Engineer: The target is the BRCT domain of DNA ligase from Wolbachia pipientis subsp. Culex pipiens: SSDSFLNNKIIVFTGKLRAMSRGEAKVRAKVLGAKISSSLSTKTDYLIAGEDPGSKYKKAMELGVEILDEEQWNRLC

The starting antibody Fv, numbered sequentially along each chain, is: VH: QVQLVQSGAEVKKPGASVKVSCKGSGYNFADYTLHWVRQAPGQRLEWIGEIKPYIVETKYNQKFKGRVTLTVDISASTAYMELSSLRSEDTAVYYCARGERNARNADLNIWGQGTLVTVSS VL: DVVMTQSPLSLPVTPGEPASISCRSSQSLLNIYGYTSLNWYLQKPGQSPQLLIYGVSNRLSGVPDRFSGSGSGTDFTLKISRVEAEDVGVYYCMQFSYSSITFGQGTKVEIK

Predicted structure:
Amino acid sequence: SSDSFLNNKIIVFTGKLRAMSRGEAKVRAKVLGAKISSSLSTKTDYLIAGEDPGSKYKKAMELGVEILDEEQWNRLC
Amino acid sequence: QVQLVQSGAEVKKPGASVKVSCKGSGYNFADYTLHWVRQAPGQRLEWIGEIKPYIVETKYNQKFKGRVTLTVDISASTAYMELSSLRSEDTAVYYCARGERNARNADLNIWGQGTLVTVSS
Amino acid sequence: DVVMTQSPLSLPVTPGEPASISCRSSQSLLNIYGYTSLNWYLQKPGQSPQLLIYGVSNRLSGVPDRFSGSGSGTDFTLKISRVEAEDVGVYYCMQFSYSSITFGQGTKVEIK
């Protein structure tokens, strides 16, 4: 809805999600008003880190970007 | 401008409960993890637990599990820590604290003023 | 739980002299992504704790550059190049590399 916590949030996905495809997750995020980005920046609100998230995890820590695992992501949806 | 303001000092008897409030201002309350930390007289800081308002997720120091409950009222920008079955060793200053929005959420750079809870018979 | 051990526990210092505080963890604080979740706090007399150093060596904005942090793995050090009267209080290291947060015992720095 227009009042979701994700409205106008900038989200980056990384790693493999277990319960859904990244495409499905991105669609859900967009329905809730989020903006999806392929790269991290200081403007990124959430990094959704699935399995084997790679270097983006460390970059998120350095940039001060919130990292959520798949279970936490599902609770935002 | 970011502030955490806690409720006033409490005096309790053993076996009672206490509920300490922590009101946040100057930021979007729902976006940040809030931590609770206590300090008994002359002792080290001791982490009690945390709550993430945006997903209503709590984690507790196992020492306090079963006696502590962390809650939030997002519309009031206020967090609560309730500690039950109080004992004299629960006498301490209780702090709420907030960190960054990230996995560095325990970079606790904003602290409440502390709430003294005294448990005496 | 990860045990955090500080030394010394009491550190009387002459103004203008350096101070060095050691913090050791019972387990490595380096995560698999290369980040080390080790912070330093100062609690001045009668005040709430304040963050000084995050991520081993990063000074929080407004913290004087006489404070520096270093270390890796299980061994960490906070240094004050020249202690001033305003630096008195209890210094704590803190880890959050694991599911629970733990603090060191504290190091009381005071002017002698």

Where does it sit?

Analyst: VH D31 forms a salt bridge with target K9, and VH R101 with target D45. VH K52 and Y54 engage target E66, while VH I55 lies against helical target residues Q72, R75 and L76. VL tyrosines meet target P53, Y57 and M61. All structures and outcomes here come from computation, not an assay.

Engineer: Does N to V at VH position 102 leave affinity intact?

Analyst: No, predicted affinity drops. This CDR-H3 asparagine rests against target G64 and V65 and makes a backbone hydrogen bond to target E66. With valine the complex cannot be placed reliably, so the cause is unclear.

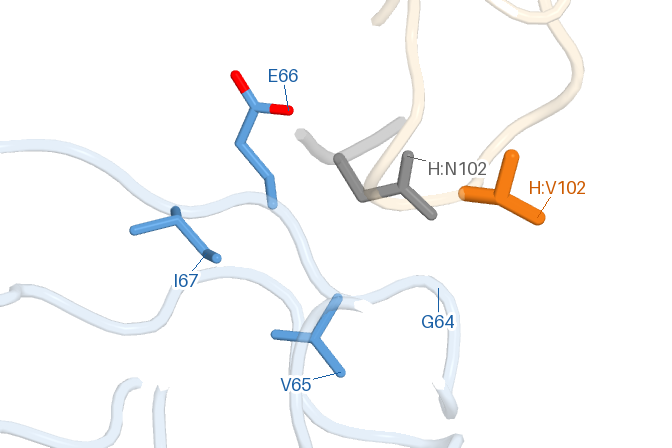
N to V at VH 102 is laid onto the earlier pose, with the old side chain gray, the new orange, and target G64, V65, E66 and I67 blue. Each close-up shows one of several predicted models, with close polar atoms joined by dashes; the discussion ignores those that don't recur across predictions.

Engineer: Say what Y to D at VH position 54, together with Y to W at VL position 33, does to the interaction.

Analyst: The pair loosens the modelled interaction. VH Y54 in CDR-H2 hydrogen-bonds to target E66, and VL Y33 in CDR-L1 touches target P53 and Y57. The new pose is uncertain. Aspartate might repel target E66, but this candidate cannot separate the substitutions.

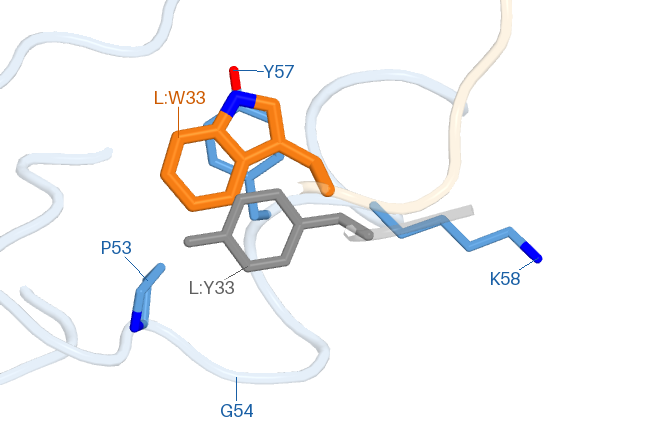
Y to W at VL 33 is laid onto the earlier pose near target P53 and Y57.

Engineer: Would E to S at VH position 57 be worth keeping?

Analyst: No, predicted binding declines. The CDR-H2 glutamate hydrogen-bonds to target Q72 and forms a salt bridge with target R75. Serine gives no dependable pose; short and neutral, it probably cannot replace those contacts.

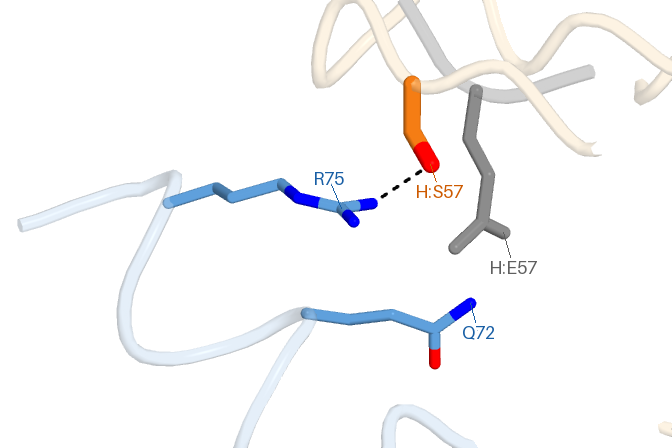
E to S at VH 57 appears with target Q72 and R75.

Engineer: Is the candidate with Y to A at VH position 54 predicted to bind more strongly?

Analyst: No, it appears weaker. Its placement is unresolved, but alanine lacks both the ring and the hydrogen-bonding hydroxyl of the tyrosine beside target E66. Either loss could matter.

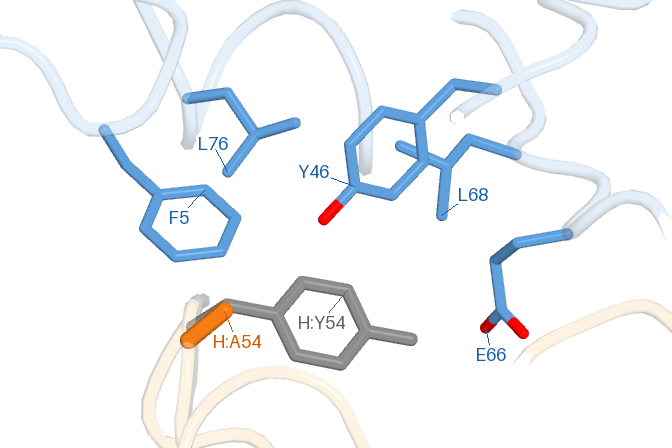
Y to A at VH 54 appears with target F5, Y46, E66, L68 and L76.

Engineer: Do R to H at VH position 101 and N to T at VH position 102 leave affinity intact?

Analyst: No, computed affinity falls, and no clear pose emerges. Histidine, shorter and mostly neutral, would probably lose arginine's salt bridge to target D45. Threonine might also disturb the fit along target G64 to E66, so neither takes the blame alone.

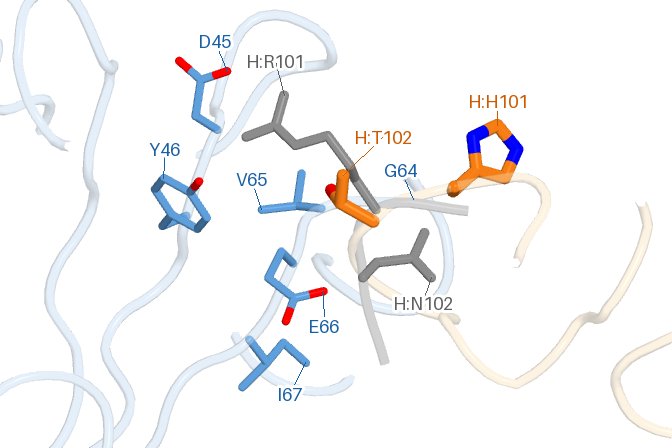
R to H at VH 101 and N to T at VH 102 appear with target D45 and G64 to E66.

Engineer: What does Y to W at VL position 33 do by itself?

Analyst: Nothing notable; the predicted interaction holds. Tryptophan covers target P53 and Y57 as tyrosine does, suggesting either aromatic suits this patch and the aspartate caused the earlier pair's decline. The starting design remains the template.

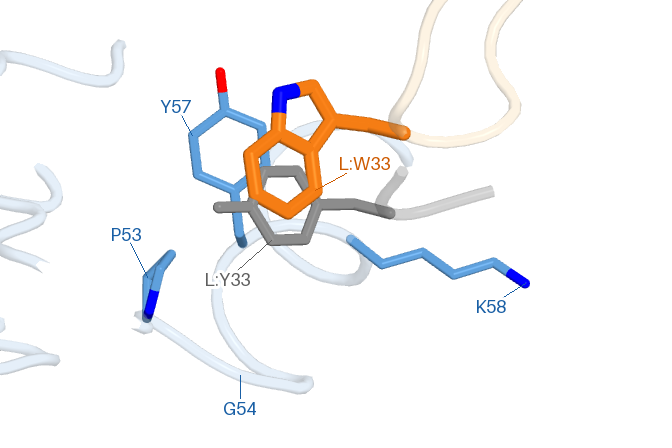
Y to W at VL 33 appears with target P53 and Y57.

Engineer: If Y to G at VL position 35 were adopted, would it be worth keeping?

Analyst: No, modelled binding declines. This CDR-L1 ring lies against target M61. Glycine leaves the pose in doubt, plausibly because it has no side chain to cover that hydrophobic methionine.

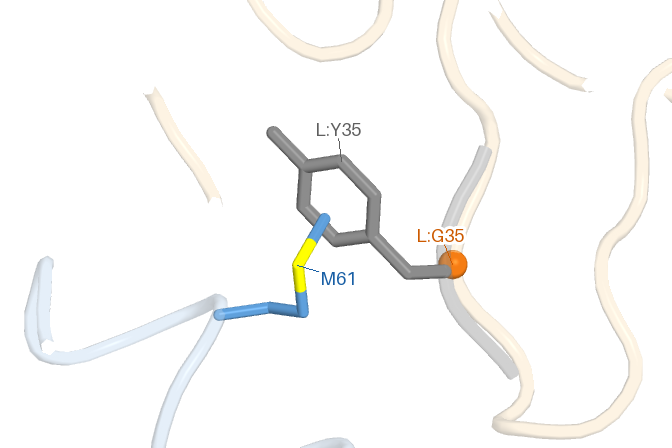
Y to G at VL 35 is laid onto the earlier pose beside target M61.

Engineer: Is the candidate with Y to R at VH position 32 and E to Q at VH position 100 predicted to bind more strongly?

Analyst: Yes, it appears stronger and becomes the template. Neither old residue contacts the target steadily, nor does the CDR-H3 glutamine, while the CDR-H1 arginine just grazes target E66. VH N102 gains a backbone hydrogen bond with target G64, and VL Y35 reaches target E62. A more positive binder may suit this acidic stretch, but both substitutions shift the charge that way.

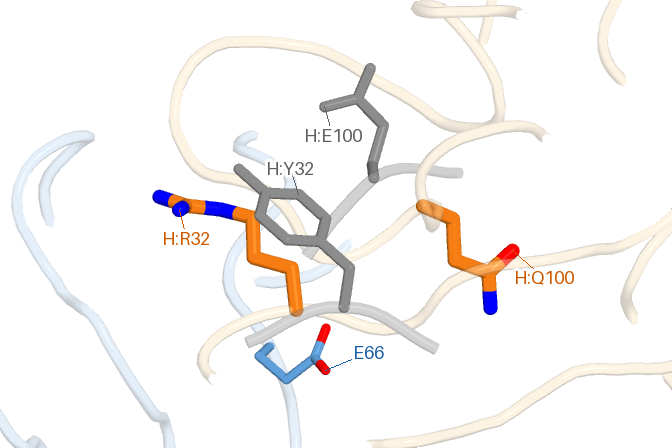
Y to R at VH 32 and E to Q at VH 100 appear with target E66.

Engineer: Does L to G at VH position 108 leave affinity intact?

Analyst: Predicted affinity actually rises greatly, making this the template. Neither residue has a stable target contact. Elsewhere, VH N102 loses its bond with target G64, and VH D31 approaches the like-charged target D45, neither of which explains the gain. Glycine may let CDR-H3 settle differently.

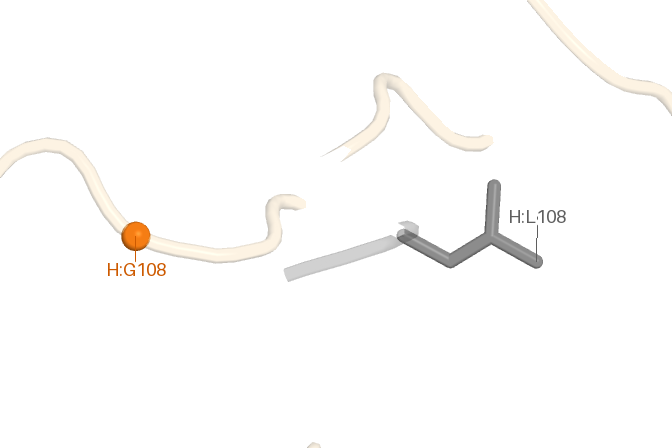
L to G at VH 108 is shown with the old binder laid onto the new pose.

Engineer: Say what N to V at VH position 102 does on this template.

Analyst: It tightens the predicted interaction and is carried forward. Here asparagine sits against target T42, whereas valine nestles against target L63 with a backbone-to-backbone hydrogen bond. VH E57 also gains packing against target Q72. The same substitution hurts the starting design, so its value probably depends on how the loop sits.

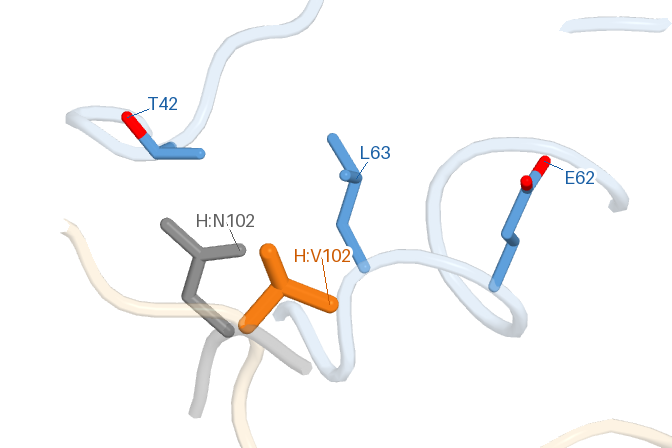
N to V at VH 102 appears with target T42, E62 and L63.

Engineer: Would R to Y at VH position 32 be worth adopting?

Analyst: No, expected binding declines sharply. The template's arginine now forms a salt bridge with target E66, while tyrosine makes no lasting contact. Backbone hydrogen bonds from VH D31 to target Y46 and VH T33 to target E66 also disappear, despite new CDR-H3 contacts. Arginine may help seat CDR-H1 as a whole.

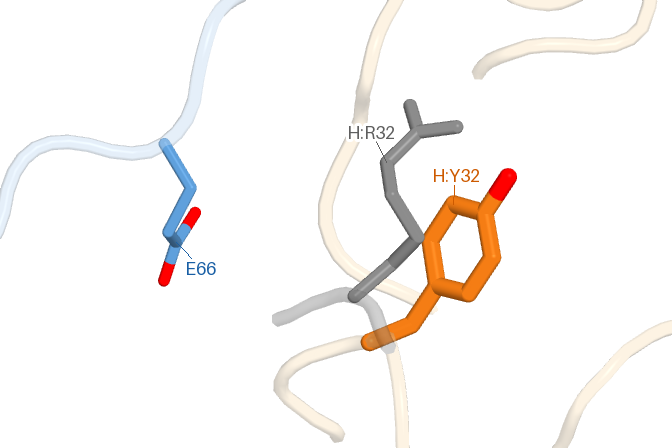
R to Y at VH 32 appears with target E66.

Engineer: Is the candidate with Y to K at VL position 35 predicted to bind more strongly?

Analyst: No, it appears far weaker. Tyrosine lies across target K58, M61 and E62; lysine instead hydrogen-bonds to target Q72 in a different pose. Together with the glycine result, this suggests the ring anchors VL on that helix.

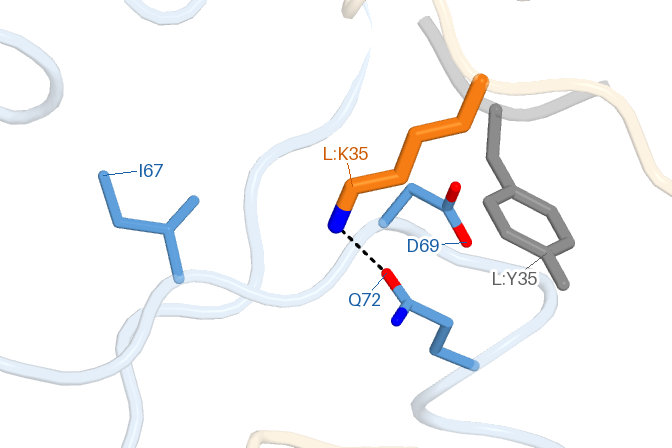
Y to K at VL 35 appears near target I67, D69 and Q72, with the old binder laid onto the new pose.

Engineer: Does Y to F at VH position 54 leave affinity intact?

Analyst: Yes, predicted affinity holds, though the template keeps tyrosine. Phenylalanine still touches target F5, Y46, E66 and L76, losing the L68 contact and the E66 hydrogen bond. Given the alanine result, the ring seems to matter more than the hydroxyl. VH R32 also loses its salt bridge, so that bond alone may not explain arginine's value.

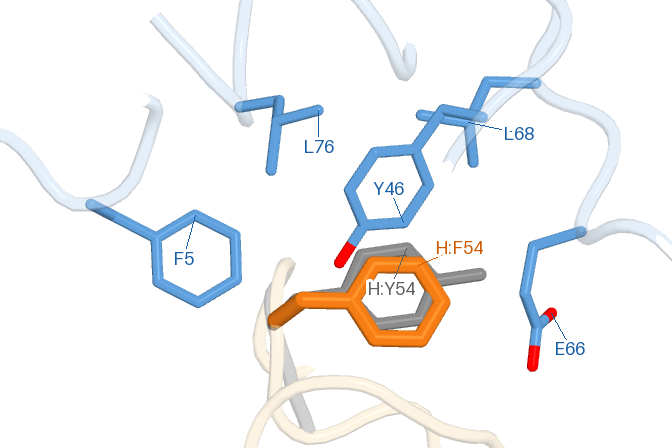
Y to F at VH 54 appears with target F5, Y46, E66, L68 and L76.

Engineer: Say what R to N at VH position 32 plus Y to W at VL position 33 does.

Analyst: It loosens the computed interaction. Asparagine only brushes target E66, where arginine pairs with it, while tryptophan keeps target P53 and Y57 covered. Losing arginine is the likelier cause, although tryptophan's neutral result comes from an earlier template.

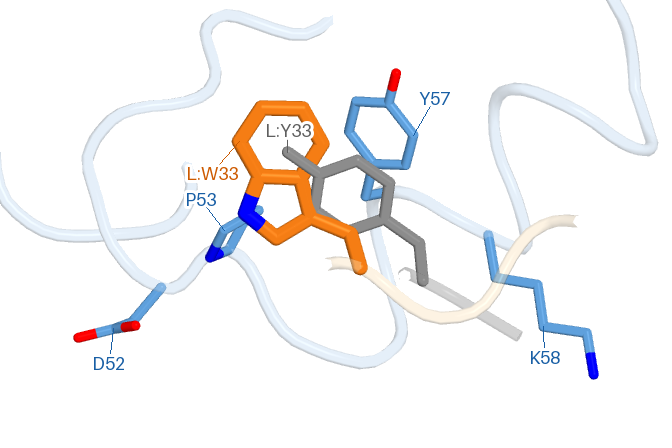
Y to W at VL 33 appears with target D52, P53, Y57 and K58.

Engineer: If R to L at VH position 104 were adopted, would it be worth keeping?

Analyst: No, predicted binding falls steeply. The CDR-H3 arginine lies along target K43, whereas leucine merely skims target T42. A long, polar side chain may suit this loop better, though these contacts hardly explain so large a drop.

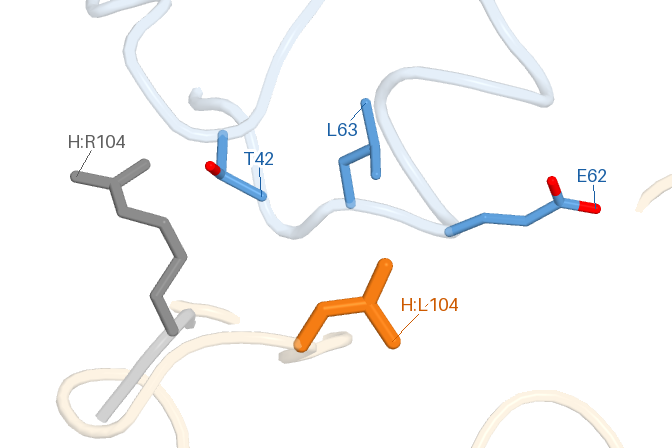
R to L at VH 104 appears near target T42, E62 and L63, with the old binder laid onto the new pose.

Engineer: Which design comes out best?

Analyst: The template with Y to R at position 32, E to Q at 100, N to V at 102 and L to G at 108, all in VH. It has a confidently modelled interface and far better predicted binding than the start: VH: QVQLVQSGAEVKKPGASVKVSCKGSGYNFADRTLHWVRQAPGQRLEWIGEIKPYIVETKYNQKFKGRVTLTVDISASTAYMELSSLRSEDTAVYYCARGQRVARNADGNIWGQGTLVTVSS VL: DVVMTQSPLSLPVTPGEPASISCRSSQSLLNIYGYTSLNWYLQKPGQSPQLLIYGVSNRLSGVPDRFSGSGSGTDFTLKISRVEAEDVGVYYCMQFSYSSITFGQGTKVEIK

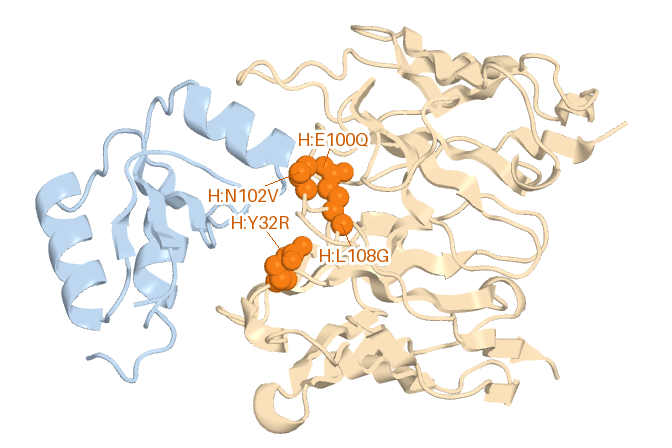
The final complex shows the target pale blue, the binder pale orange and the substituted side chains as orange spheres.

Engineer: What does this target want from a binder?

Analyst: The predictions favor surrounding target E66 with positive and hydrogen-bonding partners, here VH R32, T33 and K52. They favor aromatic rings at VH 54 against target F5, Y46 and L76, at VL 33 against target P53 and Y57, and at VL 35 over target M61. Hydrophobic VH I55 and acidic VH E57 meet the helix around target R75.

In CDR-H3, VH R101 bonds to the backbone of target T42 and T44. The predictions prefer arginine at VH 104, glycine at VH 108 and, once the other substitutions are present, valine at VH 102 against target L63. They argue against removing the rings at VH 54 or VL 35, or the charges at VH 32, 57 or 104.